# Design review: a nanobody against an actinomycete thioesterase

The target is a thioesterase from Actinomycetes, and the binder is a nanobody; residues are numbered sequentially along each chain.

Target sequence: MDTTTNALGRAAAPAGGKWFSPAQPPEEARIRLFLMPHAGGGAASYRGWNRLLPADIGVQALTLPGRQSRRAEPLAMDWEALLDDLHEALLDNLDDRPYAFFGHCIGAMLAYRLAVRLEDGGDPPPSLLGMSGWAPEGFYQGPPDRKNLSMEQVGELLKGLGAFPEELWSDPDMLELVMPPVIADMRAAMQYEDDGAVVECPLVSYAGQSDPLVVEPDAMAAWPERSRRYLGHNEYPGTHFYIGEHTAAVMSDFARRLIRITDDR

Starting nanobody, the first reference: QVQLQESGGGLVQAGGSLRLSCAASGSDSTFYEMGWYRQAPGKLRELVAAIDEDGDTRYADSVKGRFTISRDNAKNTVYLQMNSLKAEDTAVYYCNADLMRGFLDYGYWGQGTQVTVSS

Predicted starting complex, target first:
Amino acid sequence: MDTTTNALGRAAAPAGGKWFSPAQPPEEARIRLFLMPHAGGGAASYRGWNRLLPADIGVQALTLPGRQSRRAEPLAMDWEALLDDLHEALLDNLDDRPYAFFGHCIGAMLAYRLAVRLEDGGDPPPSLLGMSGWAPEGFYQGPPDRKNLSMEQVGELLKGLGAFPEELWSDPDMLELVMPPVIADMRAAMQYEDDGAVVECPLVSYAGQSDPLVVEPDAMAAWPERSRRYLGHNEYPGTHFYIGEHTAAVMSDFARRLIRITDDR
Amino acid sequence: QVQLQESGGGLVQAGGSLRLSCAASGSDSTFYEMGWYRQAPGKLRELVAAIDEDGDTRYADSVKGRFTISRDNAKNTVYLQMNSLKAEDTAVYYCNADLMRGFLDYGYWGQGTQVTVSS
Repeated sequence: MDTTTNALGRAAAPAGGKWFSPAQPPEEARIRLFLMPHAGGGAASYRGWNRLLPADIGVQALTLPGRQSRRAEPLAMDWEALLDDLHEALLDNLDDRPYAFFGHCIGAMLAYRLAVRLEDGGDPPPSLLGMSGWAPEGFYQGPPDRKNLSMEQVGELLKGLGAFPEELWSDPDMLELVMPPVIADMRAAMQYEDDGAVVECPLVSYAGQSDPLVVEPDAMAAWPERSRRYLGHNEYPGTHFYIGEHTAAVMSDFARRLIRITDDR
Repeated sequence: QVQLQESGGGLVQAGGSLRLSCAASGSDSTFYEMGWYRQAPGKLRELVAAIDEDGDTRYADSVKGRFTISRDNAKNTVYLQMNSLKAEDTAVYYCNADLMRGFLDYGYWGQGTQVTVSS
């Protein structure tokens, strides 16, 4: 029972409104774009990105439980449950406008699996998927027993890979304030088992040239087999967070493709 | 190091008012969002109010119309004006401030200040 109320005893507010910022798409937007963040990130990671896009593309950015505006909620530790909840929230938010997903890091995996679910369910699929800095096989560099790693062990693995800024690891206060949602998201991602699913919707991939999570081996090369309409791959100087330095270029390329696809003549 | 200093808590009679303040030190950057959360004994911490750097606000339904959040960016300080206080407003109130460094989000918390509303 009580699944219609949150833990605070309130009537069920639109829970989908907490997932996306803004909660409702801009009324004037012709095309909707959902931005899905890196491990530990949320809608704040994408502040200002709307100003880099044509006016007819309306941005909504994702925040998972346990960070930013949702900091009071428990962290999501179960990949399948997280994906279930996100899928439901998305369906409650969608309307009849064309829409797209762009995801970086774990956000790319969420976007890909949402697209698979939407197509399997017979719902209108996204018009375009942007996959940045993450392979469809998931966290392929993890040890054989990666599902059983402690939070501390996951943290050491991430430090050893060099994907996150070094100053984050050297400041104990930052480690205790910032890293829990990062590590929780990575533990959830380690539960993911790739099933090889192929989507019908168009897909374009992006990466940093020196991103340790995807360049050894060339893990981004697996994306062409996961879409019947693969559009190509773009690389930019930088590491796992290359997109912070190349935001405008990535969004310009993605928007151009999205508008072309959604124009019906 | 970023530190948040809360003040203004205390004991007040139902129907009364309090004003909480929280000053952030240790950063020259403007926080993209500041806010107040509260936690009563045996309950989960809940959002009370938040305000972003542009002045846009969010409120819990239970406090709308009674509480007002504001901020002074020059002082990196957030305020919560609490009017028409009720017994159920009794809780420890925590200041929260969020800062973006590069692409990563950093959230800071104060130590909390007790607000007690007597009948």

All structures and binding outcomes described here were computed with a model, and none was measured in the laboratory.

## Step 1: Leu104Asp

Leu104 sits in CDR3, where its greasy side chain rested against Leu168 of the target. This mutation replaced it with a shorter, negatively charged residue. The variant scored below the reference in the prediction, so Leu104 stayed. The model gave no reliable placement for Asp104. A likely reason is that a charged group is a poor partner for the hydrophobic Leu168.

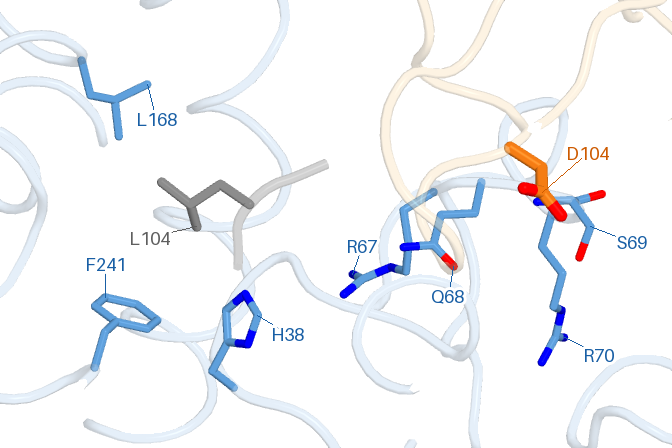
Leu104Asp modelled on the earlier pose, with the old side chain in gray, the new one in orange and target residues including Gln68, Leu168 and Phe241 in blue. Only one of the repeated predictions is pictured each time, with dashes for its possible hydrogen bonds; the text counts only contacts that most of the models share.

## Step 2: Glu53Lys/Tyr108Asp

Two binder positions changed together. Glu53, in CDR2, lay against the target's Arg47 and formed a salt bridge with it. Tyr108, in CDR3, covered the target's Leu177 with its aromatic ring. The double mutant was a much poorer predicted binder, and the reference was kept. Neither new side chain was placed with confidence. Lys53 would set positive charge against positive charge at Arg47, and Asp108 gives up a ring beside a leucine; either could have contributed, and this pair cannot separate them.

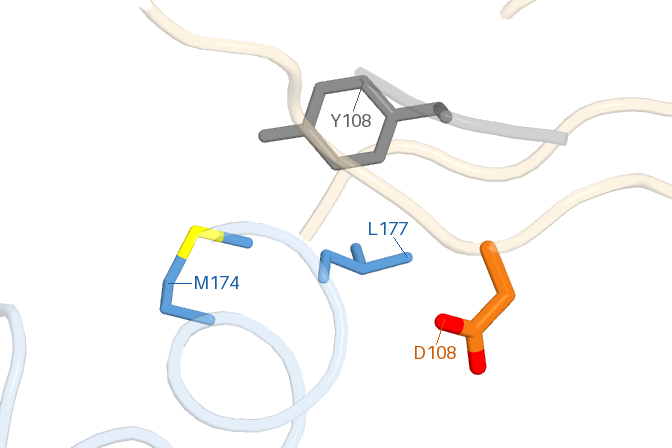
Tyr108Asp modelled on the earlier pose, with target residues Met174 and Leu177.

## Step 3: Asp105Ile

Asp105 of CDR3 packed against the target's Gln68. Isoleucine is of moderate size but has neither charge nor polarity. Predicted affinity decreased, and Asp105 was retained. The contacts of Ile105 could not be assigned reliably. The loss of the negative charge may have mattered, since a purely hydrophobic side chain has little to offer a polar glutamine.

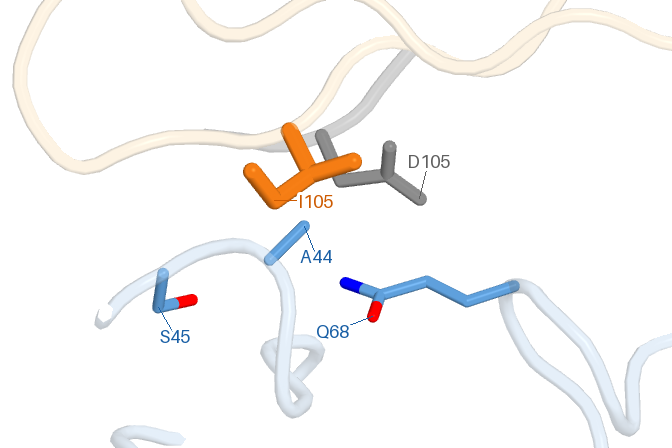
Asp105Ile, with target residues Ala44, Ser45 and Gln68.

## Step 4: Tyr108Arg

Here Tyr108 was changed alone, from an aromatic residue to a long, positively charged one. In the reference it still packed on the target's Leu177. The mutation was predicted to weaken binding, so the tyrosine remained. Arg108 had no trustworthy position in the model. Arginine has the length to reach the target, which suggests that the aromatic, uncharged character of tyrosine suits Leu177 better than reach alone.

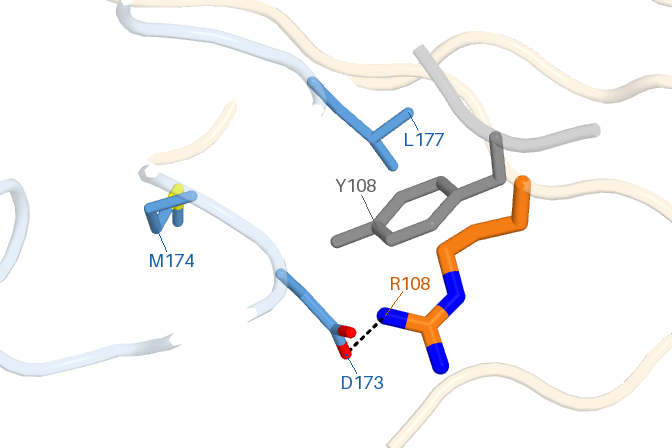
Tyr108Arg, with target residues Asp173, Met174 and Leu177.

## Step 5: Phe103Met/Asp105His

Phe103, in CDR3, packed on His38, Phe241 and Ile243 of the target, while its backbone hydrogen-bonded to His38. Asp105 again lay against Gln68. The pair came out behind in the prediction, and neither mutation was adopted. The model was unsure of both new side chains. Methionine is hydrophobic but lacks the aromatic ring, and histidine lacks the fixed negative charge of aspartate; the shortfall may come from either change or both.

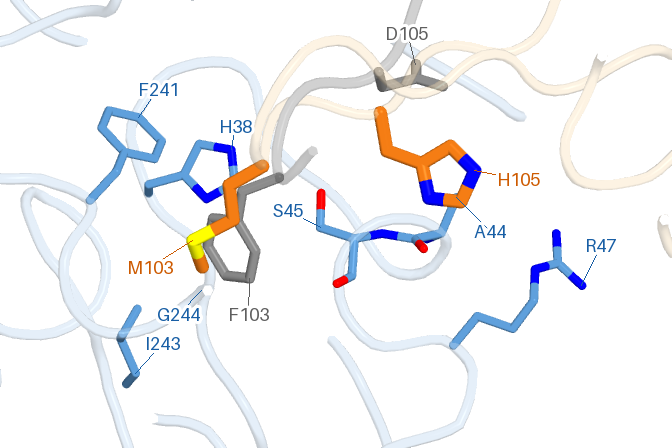
Phe103Met/Asp105His, with target residues including His38, Arg47, Phe241 and Ile243.

## Step 6: Met100Phe/Tyr106Ser

Both positions are in CDR3. Met100 packed on the target's Ala44, and Tyr106 covered Met174 and Val178. The first mutation introduced a bulky ring, while the second removed one. This variant scored below the reference, which went forward unchanged. No dependable contacts emerged for Phe100 or Ser106. Serine is too small to replace the hydrophobic cover of tyrosine, a plausible cause, though the effect of Phe100 remains unresolved.

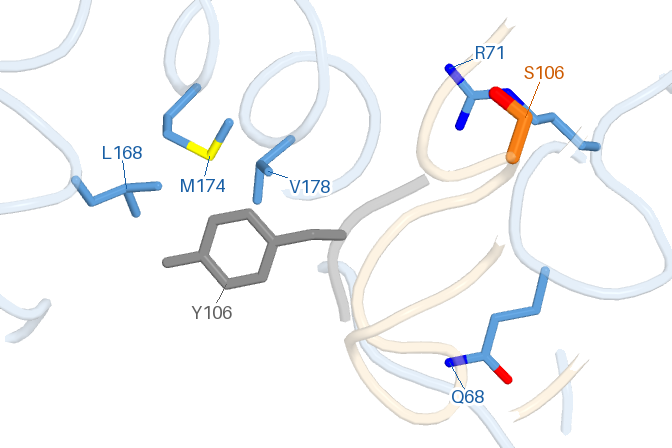
Tyr106Ser modelled on the earlier pose, with target residues including Leu168, Met174 and Val178.

## Step 7: Phe103Ser/Tyr106Glu

This step altered two aromatic residues of CDR3 at once: Phe103, set against His38, Phe241 and Ile243, and Tyr106, set against Met174 and Val178. The result was a poorer predicted binder, and both aromatics were kept. Neither Ser103 nor Glu106 could be positioned with confidence. The probable cause is a loss of hydrophobic surface, with a small polar residue at one site and a charged one at the other, but their shares are unknown.

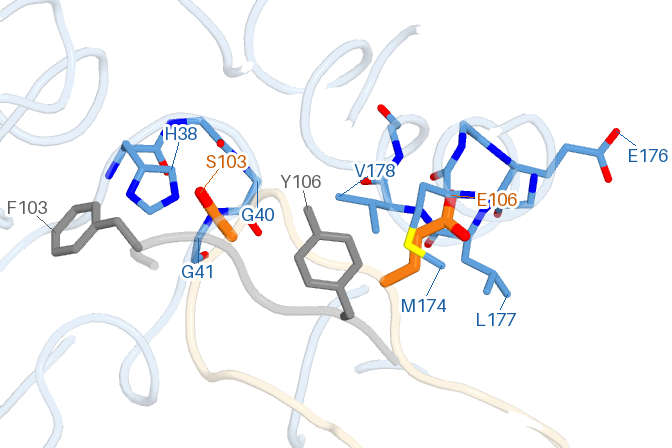
Phe103Ser/Tyr106Glu modelled on the earlier pose, with target residues including His38, Met174, Leu177 and Val178.

## Step 8: Arg58His/Leu104Ser

Arg58, in CDR2, made only marginal contact with the target's Ser69, whereas Leu104 packed on Leu168. Predicted affinity decreased, leaving the reference in place. The model settled on no clear contacts for His58 or Ser104. Exchanging leucine for small, polar serine would be expected to cost hydrophobic contact with Leu168; whether His58 also did harm cannot be told.

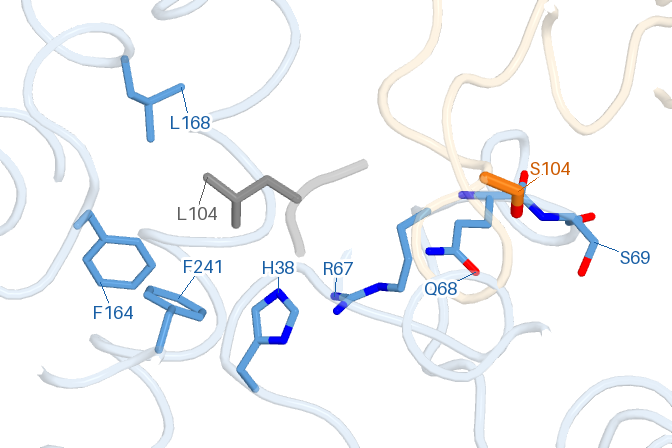
Leu104Ser modelled on the earlier pose, with target residues including Ser69, Phe164, Leu168 and Phe241.

## Step 9: Tyr32Met/Leu104Val

Tyr32, in CDR1, packed on the target's Ala44 and Arg47. Leu104 once more faced Leu168, this time giving way to a slightly smaller hydrophobic residue. The double mutant came out behind in the prediction and was set aside. Both replacements lacked a confident placement. Methionine loses the aromatic ring and valine is shorter than leucine, so reduced packing is a reasonable inference, without a verdict on either mutation alone.

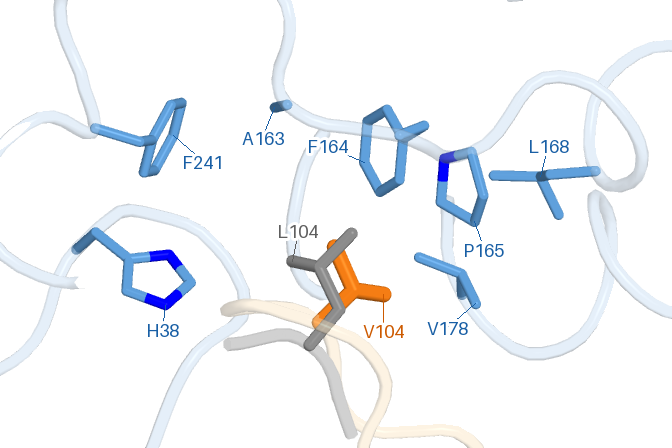
Leu104Val, with target residues including Phe164, Pro165, Leu168 and Val178.

## Step 10: Glu53Asp/Asp56Asn

Both changes fell in CDR2. Glu53 packed on the target's Arg47 and formed a salt bridge with it; Asp56 had no steady contact with the target. One mutation shortened an acid, and the other removed a negative charge. The pair was predicted to strengthen binding and became the new reference, carrying both changes. Asp53 kept the salt bridge to Arg47, though the packing was no longer seen, and Asn56 still had no steady contact. These contacts do not explain the gain, and the two mutations were not tested apart.

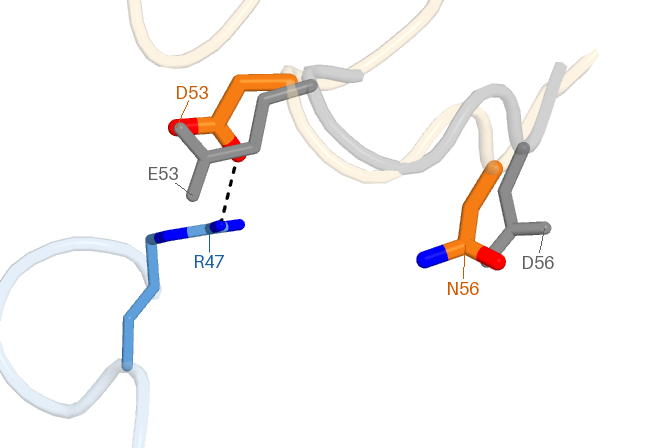
Glu53Asp/Asp56Asn, with target residue Arg47.

## Step 11: Leu104Ile/Tyr106Pro

In the reference with Asp53 and Asn56, Leu104 packed on Pro165, Leu168 and Val178 of the target, and Tyr106 on Met174 and Val178. The new pair scored far below it and was not carried forward. Neither Ile104 nor Pro106 had a well-defined position. Proline is smaller than tyrosine and has no aromatic ring, which may account for part of the drop; isoleucine is so similar to leucine that its share is hard to judge.

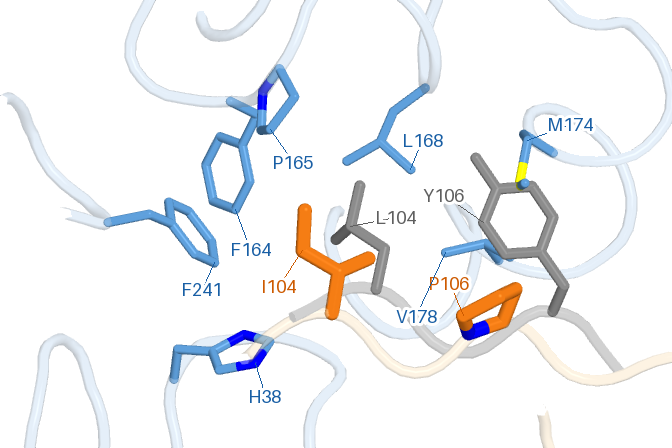
Leu104Ile/Tyr106Pro, with target residues including Pro165, Leu168, Met174 and Val178.

## Step 12: Phe103Val/Tyr106Ser

Phe103 now touched Gly244 as well as His38, Phe241 and Ile243, and kept its backbone hydrogen bond to His38. Tyr106 packed on Met174 and Val178. With both replaced by smaller residues, the variant was a far poorer predicted binder, and the reference stood. The model could not fix either new side chain. Losing two aromatic rings probably left the target's hydrophobic surface less well covered.

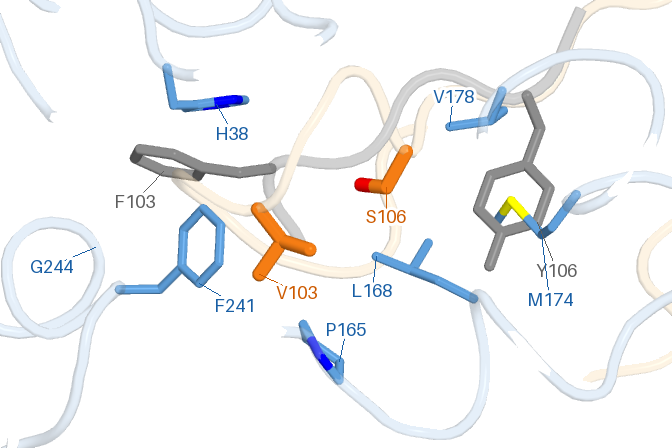
Phe103Val/Tyr106Ser, with target residues including His38, Met174, Val178 and Phe241.

## Step 13: Gly107Asp

Gly107, in CDR3, has no side chain and only grazed the target's Arg71 and Leu177. The mutation put a negative charge there. It came out far ahead in the prediction, and Asp107 joined Asp53 and Asn56 in the reference. Asp107 formed a salt bridge with Arg71, and the binder's Glu33 gained one to the same arginine. The binder's Arg58 also came near Arg71, an unfavorable pairing of like charges. The added attraction between opposite charges is the likeliest source of the gain.

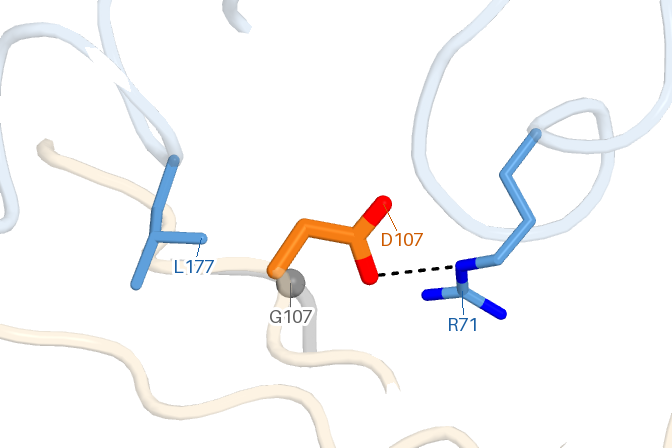
Gly107Asp, with target residues Arg71 and Leu177.

## Step 14: Phe31Leu

Phe31 lies in CDR1 and had no steady contact with the target. Leucine keeps the hydrophobic character but not the ring. Predicted affinity decreased sharply, so Phe31 was retained. Leu31 had no steady target contact either, so the contacts leave the drop unexplained. An indirect effect through the binder's own loops is possible, but nothing here shows it.

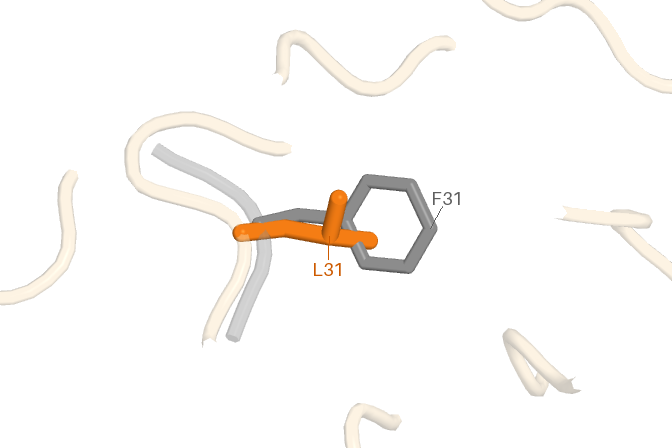
Phe31Leu, with no target residue close enough to be drawn.

## Step 15: Asp105Tyr

Asp105 now hydrogen-bonded to the target's Gln68. Tyrosine is larger and aromatic, and can still form hydrogen bonds. The variant scored far below the reference, and Asp105 was kept. Tyr105 packed on Gln68 and hydrogen-bonded to Arg71, but the pose shifted and the binder's Asp54 lost its salt bridge with Arg47. The new contacts evidently did not compensate, perhaps because the larger side chain disturbed the arrangement around it.

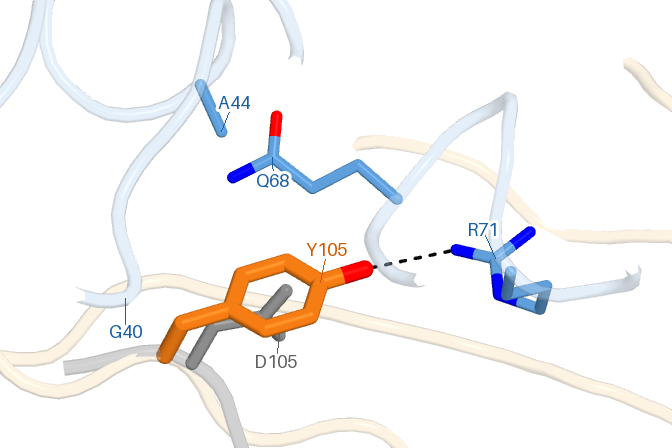
Asp105Tyr, with target residues Gly40, Ala44, Gln68 and Arg71.

## The best design

The best predicted design carries Glu53Asp, Asp56Asn and Gly107Asp, and scores far above the starting nanobody. The model is moderately confident in its interface.

Final sequence: QVQLQESGGGLVQAGGSLRLSCAASGSDSTFYEMGWYRQAPGKLRELVAAIDDDGNTRYADSVKGRFTISRDNAKNTVYLQMNSLKAEDTAVYYCNADLMRGFLDYDYWGQGTQVTVSS

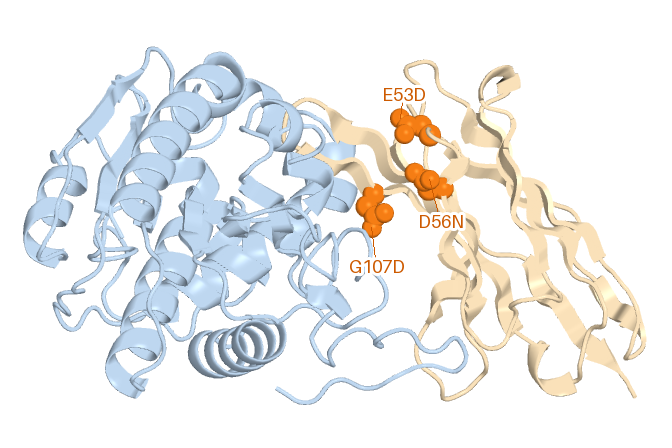
The whole complex, with the target in pale blue, the binder in pale orange and the side chains that differ from the start as orange spheres.

## What this target wants from a binder

The predictions favor a CDR3 that combines hydrophobic cover with well-placed negative charge. Position 103 favors phenylalanine against His38, Phe241 and Ile243, and position 106 favors tyrosine against Met174 and Val178. Smaller or non-aromatic replacements ranked lower at both, though always as part of a pair. Position 104 favors leucine near Leu168: aspartate alone ranked lower, as did pairs containing serine, valine or isoleucine. Position 108 favors tyrosine over arginine beside Leu177, and aspartate there fared badly in a pair.

The target's Arg47 and Arg71 call for acids. Asp53 and Asp54 serve the first; Glu33, Asp98 and Asp107 serve the second. Asp107 has the clearest support, having been tested alone. A lysine at 53 is best avoided, although its effect was never isolated. Aspartate also looks preferable at 105, where isoleucine and tyrosine each ranked lower alone. Phe31 is worth keeping, even without a contact to explain why.